Interviewer: How does a binder grip a surface that mixes positive charges with exposed backbone and hydrophobic side chains? That is the problem at this site on the type I-A CRISPR-associated protein Cas4/Csa1 from the TACK group.

The target is: MFYTHEDVVRLSQRFRRMPCEVSEELRGWRWNEYPLAPVYPFKLSVSDIAGGFCETGRDVYVRYVLRERGRPSDRVEMGGFIHRVVSEALRTVKSIIYSRGLVSGEELRAEMAERGHRVLRELIGGAPPKLALNAFNALWSRAINTYASALDRVRSKSQYLSIDGAVALVAPALAEYPIDGSLIGLTGSIRVDELLPPSIIVEVKTRGLKPVYDIGLAAYALAFESQYEIPVNYALLVSLKFNRDYSDLLVYEKPVLISDQLRQSFIDRRDQLAKMVEEGVDPGMPERCDPDCPYLHVCRGG

The starting minibinder, 71 residues long, is: RRRRRDEEWQRAEDRYQAQLREIQQQVEELDEEDDDDDDEEEREERFRRVKARLQRIIFEYRQREREIDRQ

In silico complex, binder last:
């Protein structure tokens, strides 16, 4: 999740060696033609399609047909906080370089550490305070270590580099990048966690990896293609697995090819869920509910 | 040649993705074992073992990637 330009180059080279052939009718710029054109007017968020809480999609039914509010668990609150910290770390690195110039990695480290208490206070929201502090320290120190080192490498190789060039080399990722999904049956303001220029989509997950998350990447890819007409063939799922007290984390990346099969799976799931909402049909209870499902209080009385 | 280099890269990628799938399974097992194991030190030790294995897998893949690129 904390990428440098060197990482982007390596990822791009890796992905270009993976064969990915996409049919023209399944490219996002074909949004107005079968099969990609939405059949139903109801627009879904990416989390509706790929949230991964409910096997039958009853969470979507409860949200839009019954119009009940979700109640996020502590793990869901922590997931939201973690995403805000990752995004803010990326923004803070850029802000420091623009305001201070090509400072040393040690100076970047000091400035990020100095800002840490205010950033934690601003981002914490409903997250449990002790766990939030632990997760913040783990993430913030990881960002510091990555970008301080990158800044020193950039400085050592190019003493006459512009500030814009330095930021592009040190911290290329665009955090919470907005995409208009309206042409492909999604909401008009969807946000991918990170965009690695030119077109590598990155999504961060804190509750493990589920097969449905691949469909979420296809949603972002198709929306991006519909808006920009730039092909998105590859994406990353980044799993952040914390230990129980959030004091330590392990990070791994799953490359995902945005294949015809995955694009069709998105279309099928989008249309199935939109039909359910439009017709008001209860899909029924799953055999087992995820304990983190925001609608347990509706479906299970609790 | 480029064809041989591409085949070596594909074998390295296939191995790496297989190893990452095993890590994903081990991560899922960490969550499931919470109900059957209340010993906090054992849970932390299992977490550290999965993390160490992942770090070794990533390191070996990056080394193999560099070797292929030098050819």
């Amino acid at each position: 999740m904390f990428y440098t330009h060197e990482d982007v180059v390596r990822l791009s080279q890796r992905f270009r060696r993976m064969p990915c052939e996409v049919s023209e009718e399944l490219r996002g710029w074909r949004w107005n033609e079968y099969p990609l054109a939405p059949v139903y007017p109801f627009k879904l968020s990416v989390s509706d399609i790929a949230g991964g809480f409910c096997e039958t999609g009853r969470d979507v039914y409860v949200r839009y047909v019954l119009r009940e509010r979700g109640r996020p668990s502590d793990r869901v609150e922590m997931g939201g906080f973690i995403h805000r910290v990752v995004s803010e770390a990326l923004r803070t690195v850029k802000s420091i370089i623009y305001s201070r110039g090509l400072v040393s990695g040690e100076e970047l480290r000091a400035e990020m550490a100095e800002r840490g208490h205010r950033v934690l206070r601003e981002l914490i929201g409903g997250a449990p305070p002790k766990l939030a502090l632990n997760a913040f320290n783990a993430l913030w120190s990881r960002a510091i270590n990555t970008y301080a080192s990158a800044l020193d490498r950039v400085r050592s190789k190019s003493q006459y580099l512009s500030i814009d060039g330095a930021v592009a080399l040190v911290a290329p990722a665009l955090a919470e990048y907005p995409i208009d999904g309206s042409l492909i049956g999604l909401t008009g303001s969807i946000r991918v966690d990170e965009l690695l220029p030119p077109s590598i989509i990155v999504e961060v997950k804190t509750r493990g990896l589920k097969p449905v998350y691949d469909i979420g990447l296809a949603a972002y890819a198709l929306a991006f293609e519909s808006q920009y007409e730039i092909p998105v063939n590859y994406a990353l799922l980044v799993s952040l697995k914390f230990n129980r007290d959030y004091s330590d984390l392990l990070v791994y990346e799953k490359p995902v090819l945005i294949s015809d099969q995955l694009r069709q799976s998105f279309i099928d799931r989008r249309d199935q869920l939109a039909k359910m909402v439009e017709e008001g049909v209860d899909p029924g209870m799953p055999e087992r509910c995820d304990p983190d499902c925001p609608y347990l209080h509706v479906c299970r009385g609790g | 040649r480029r064809r041989r280099r591409d085949e070596e890269w594909q074998r390295a990628e296939d191995r790496y993705q297989a190893q990452l799938r095993e890590i994903q399974q081990q991560v899922e097992e960490l969550d499931e074992e919470d109900d059957d194991d209340d010993d906090e030190e054992e849970r932390e030790e299992r977490f550290r073992r999965v993390k160490a294995r992942l770090q070794r897998i990533i390191f070996e893949y990056r080394q193999r990637e560099r070797e292929i690129d030098r050819q």

Designer: Its two helices lie across an arginine-rich target helix and a set of strands and loops. All structures and binding effects discussed here are inferred by computation, not measured.

Interviewer: What's the verdict on K51I?

Designer: Unfavourable, with weaker predicted binding. Lys51, in the binder's second helix, forms a salt bridge with target Asp248 and a hydrogen bond to the backbone of target Leu249. Isoleucine keeps only the contact with target Leu250, and binder Glu44 ends up near the like-charged Asp248. The cost could come from the lost bonds or from a poorly fitting branched side chain. The starting design remains the current lead.

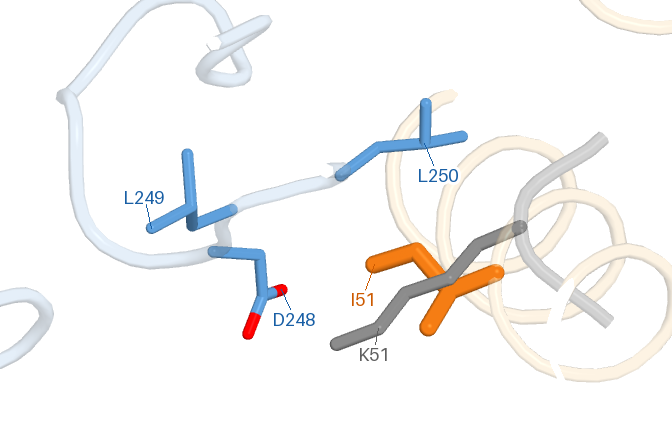
K51I beside target Asp248, Leu249 and Leu250, with the old side chain gray, the new one orange and target residues blue. These views use one predicted model apiece and draw its polar contacts as dashes; the text goes by what most predictions agree on, which may be fewer bonds.

Interviewer: Is Y16E/R43W/L54F tolerated without loss of affinity?

Designer: No, predicted affinity falls. In the binder's first helix, Glu16 hardly reaches target Arg14, where tyrosine rested. In the second, Trp43 removes a like-charge pairing with target Arg244, and Phe54 adds target Val251 to its contacts, but binder Gln24 slips off target Tyr252. No single replacement can be blamed, and none is kept.

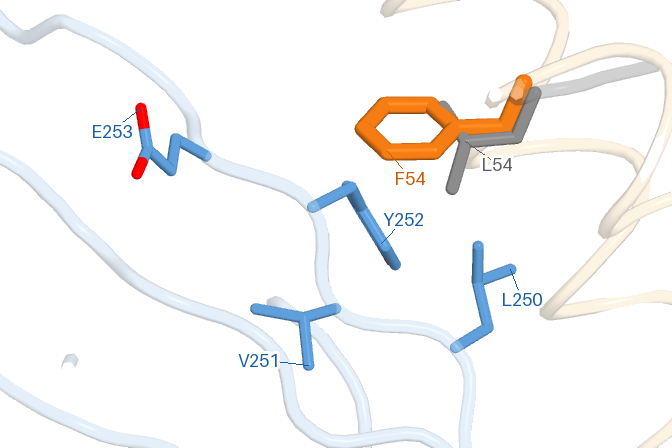
L54F with target Leu250, Val251, Tyr252 and Glu253.

Interviewer: I wonder if you could help me understand the effect of Q24N on recognition of the target.

Designer: Predicted recognition improves. This first-helix position keeps its hydrogen bond to the backbone of target Leu209 and adds one to target Tyr252. Binder Val27 also meets that tyrosine, while binder Asp31 reaches target Arg75 and Arg207. Asparagine is one methylene shorter, which may let the helix settle closer. This variant becomes the current lead.

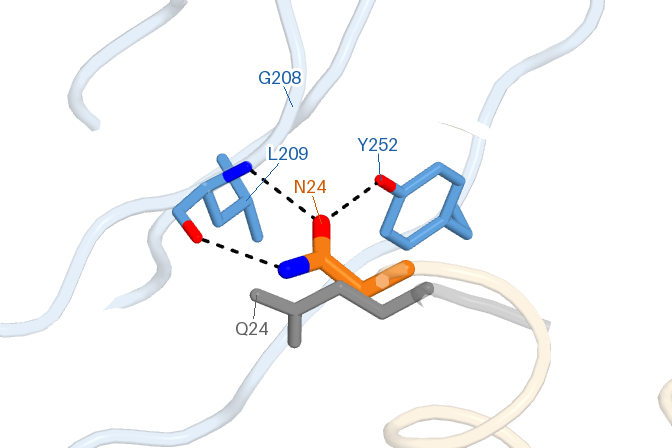
Q24N with target Gly208, Leu209 and Tyr252.

Interviewer: What's the verdict on N24L/L30Y/R62K?

Designer: Strongly unfavourable, with much weaker modelled binding. Leucine still touches target Tyr252, but its side chain cannot hydrogen-bond there or to target Leu209, and binder Ile23 and Val27 lose the tyrosine. Binder position 30 stays peripheral, and Lys62 still puts a positive charge near target Arg10. Losing the amide is the likeliest cause, though it isn't isolated.

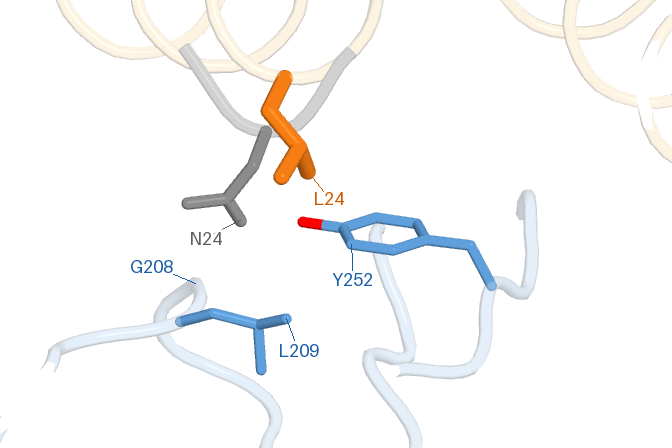
N24L with target Gly208, Leu209 and Tyr252.

Interviewer: Is F47N tolerated?

Designer: No, predicted affinity drops sharply. Phe47, in the binder's second helix, nestles among target Lys241, Phe242, Asn243, Asp248, Leu249 and Leu250. With asparagine, no reliable bound arrangement emerges. I infer that the ring is an anchor whose broad nonpolar surface a small amide cannot replace.

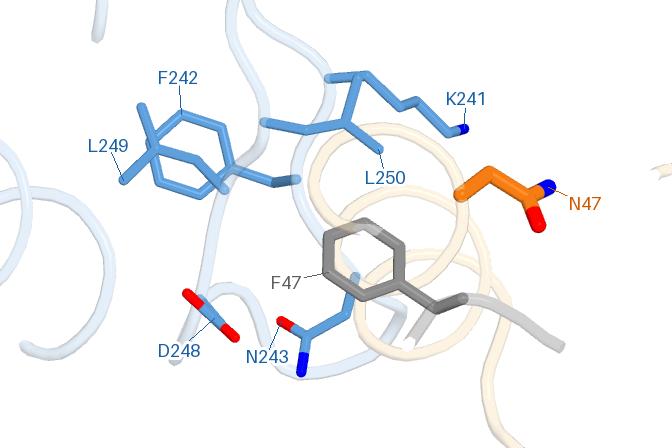
F47N laid onto the earlier design's pose, among target Lys241, Phe242, Asn243, Asp248, Leu249 and Leu250.

Interviewer: How does E13Q/N24R/K51R affect recognition?

Designer: It suffers badly in the prediction. Binder Gln13 gives up the salt bridge to target Arg14. Binder Arg24 loses the hydrogen bonds to target Leu209 and Tyr252 and brings its charge near target Lys254. Binder Arg51 still pairs with target Asp248 but drops the neighbouring backbone bond. Extra positive charge probably suits this basic surface poorly, although the replacements can't be separated.

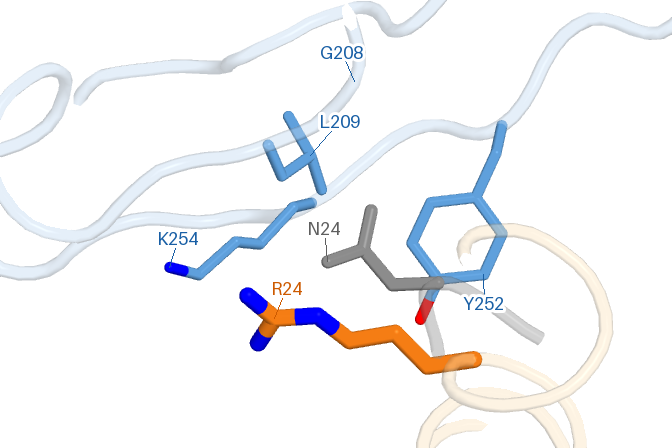
N24R with target Gly208, Leu209, Tyr252 and Lys254.

Interviewer: And the verdict on D35E?

Designer: Neutral, with computed binding about unchanged. Asp35, in the binder's loop, forms a salt bridge with target Arg244, whereas glutamate only grazes it. That pairing seems to contribute little, perhaps because water competes for the charges. The current lead keeps aspartate.

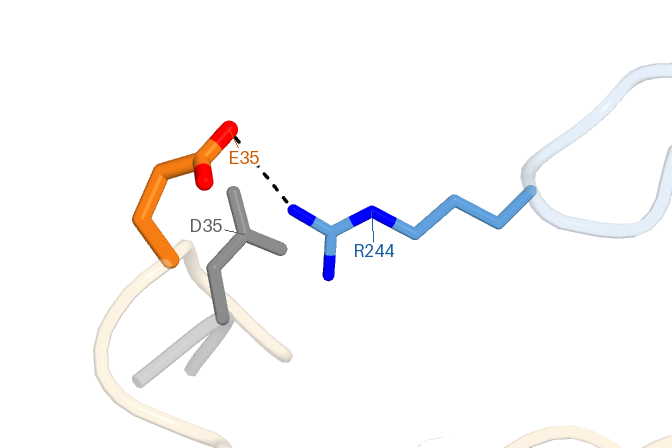
D35E beside target Arg244.

Interviewer: Can the binder take D31V without losing affinity?

Designer: No, it is expected to bind less tightly. Asp31, in the binder's first helix, pairs with target Lys241, hydrogen-bonds to the backbone of target Gly208, and contacts target Arg207 and Arg75. Valine merely brushes the lysine. A carboxylate apparently suits this basic, polar corner better than a hydrocarbon, so aspartate stays.

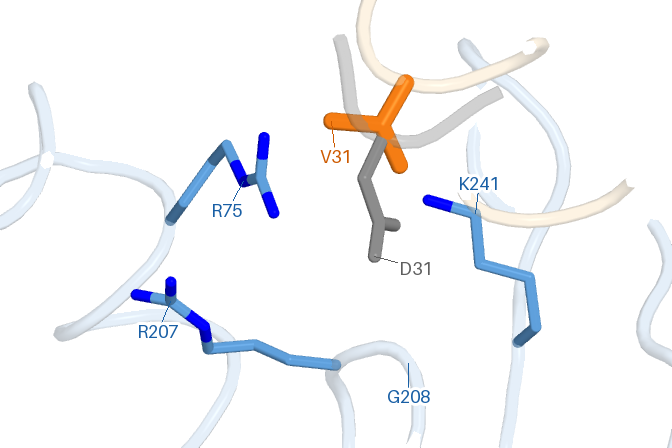
D31V with target Arg75, Arg207, Gly208 and Lys241.

Interviewer: Help me understand what Y16H/E45R/Y61F does to recognition.

Designer: Modelled recognition looks essentially the same. Binder His16 largely withdraws from target Arg14, and Phe61, in the second helix, rests against that arginine instead of hydrogen-bonding to it. Binder position 45 has no lasting contact either way, while binder Asp69 gains a salt bridge with target Arg17. The changes may be minor or may cancel, and they aren't carried forward.

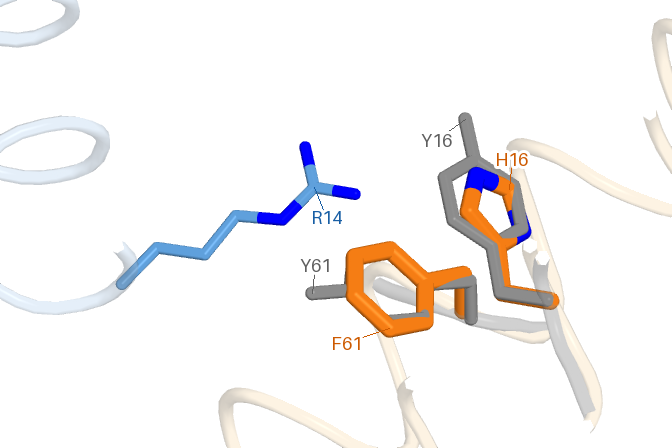
Y61F and Y16H around target Arg14.

Interviewer: What's the verdict on E13D?

Designer: Neutral, as predicted binding hardly moves. The shorter acid in the first helix keeps the salt bridge to target Arg14 and loses contact with target Met18, suggesting that this packing is dispensable. The current lead retains Glu13.

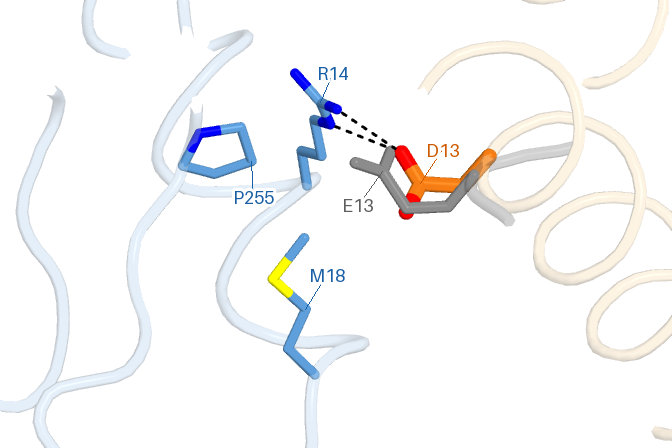
E13D with target Arg14, Met18 and Pro255.

Interviewer: Is E28A tolerated without loss of affinity?

Designer: Yes, with computed affinity about unchanged. Glu28, in the binder's first helix, leans on target Gly208, while alanine makes no consistent contact. The glutamate seems to add little, and the replacement isn't adopted.

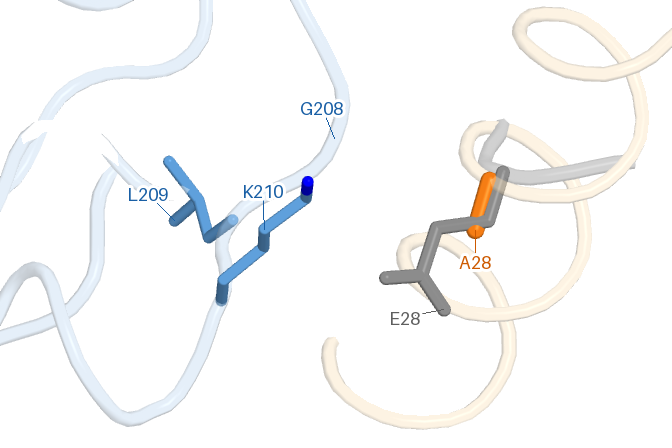
E28A with target Gly208, Leu209 and Lys210.

Interviewer: I wonder how W9H/E28N/V50I affects recognition.

Designer: Recognition is predicted to improve. Binder Asn28 stays against target Gly208 and adds a hydrogen bond to the backbone of target Leu209. Binder His9 and Ile50 preserve contacts with target Arg17 and Leu250, respectively. Elsewhere, binder Asp6 meets that arginine and binder Glu44 bonds to the backbone of target Arg244. The new backbone bonds are a plausible explanation, but no replacement earns the credit alone. All three enter the current lead.

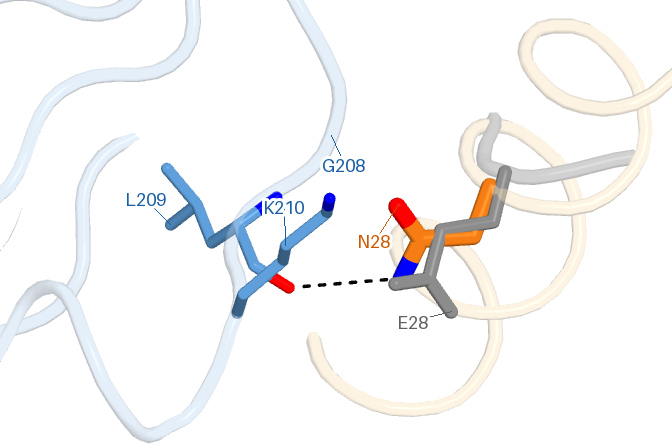
E28N with target Gly208, Leu209 and Lys210.

Interviewer: What's the verdict on Q17P?

Designer: Unfavourable, with weaker binding expected. Binder Gln17 lies against target Pro255, and the replacement loses that contact. Binder Asp6 and Glu13 also let go of target Arg17 and Met18, respectively, although binder Glu65 gains a salt bridge with that arginine. Proline lacks a backbone amide hydrogen and may distort the first helix. Glutamine stays.

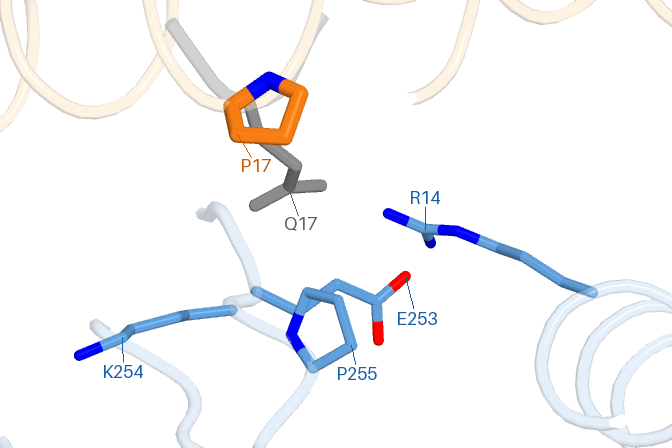
Q17P with target Arg14, Glu253, Lys254 and Pro255.

Interviewer: Is K51S tolerated?

Designer: Yes, predicted affinity is about the same. Serine gives up the salt bridge to target Asp248 and the backbone bond to target Leu249, and scarcely reaches target Leu250. So those lost bonds alone probably don't explain K51I. Isoleucine's branched, nonpolar shape may be the problem, though the two variants come from different leads. Lysine is retained.

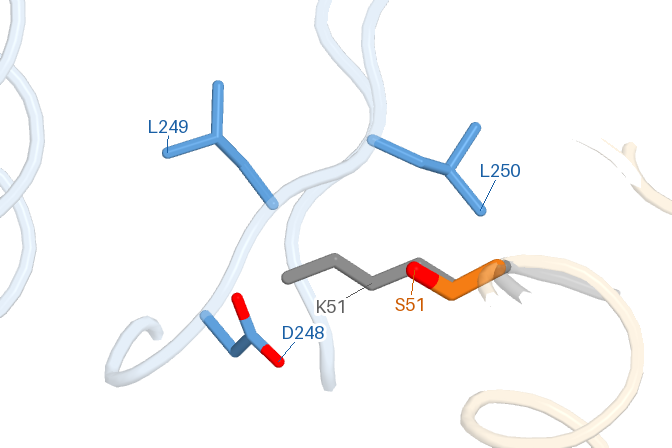
K51S with target Asp248, Leu249 and Leu250.

Interviewer: Which design comes out best overall?

Designer: The one carrying W9H/Q24N/E28N/V50I. It is predicted to bind far better than the start, with a confidently modelled interface.

Its sequence is: RRRRRDEEHQRAEDRYQAQLREINQQVNELDEEDDDDDDEEEREERFRRIKARLQRIIFEYRQREREIDRQ

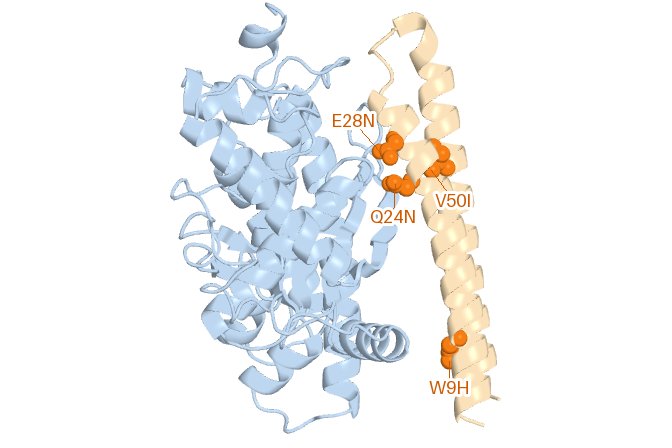
The whole final complex, with the target pale blue, the binder pale orange and the W9H/Q24N/E28N/V50I side chains as orange spheres.

Interviewer: What does this target want from a binder?

Designer: The predictions favour a large nonpolar anchor, binder Phe47, against the target's strands and loop, with hydrophobic binder positions 23, 27, 50 and 54 covering target Leu250 and Tyr252. They also favour short polar side chains that bond to the target's backbone at Gly208 and Leu209: binder Asn24, Asp31, which also pairs with target Lys241, and, less certainly, Asn28. Either acid serves at binder position 13, facing target Arg14, and position 51 accepts lysine or serine.

On the binder, they argue against a small amide at 47, valine at 31, isoleucine at 51 and proline at 17. Leucine or arginine at 24 also looks costly, though that evidence comes from combined replacements.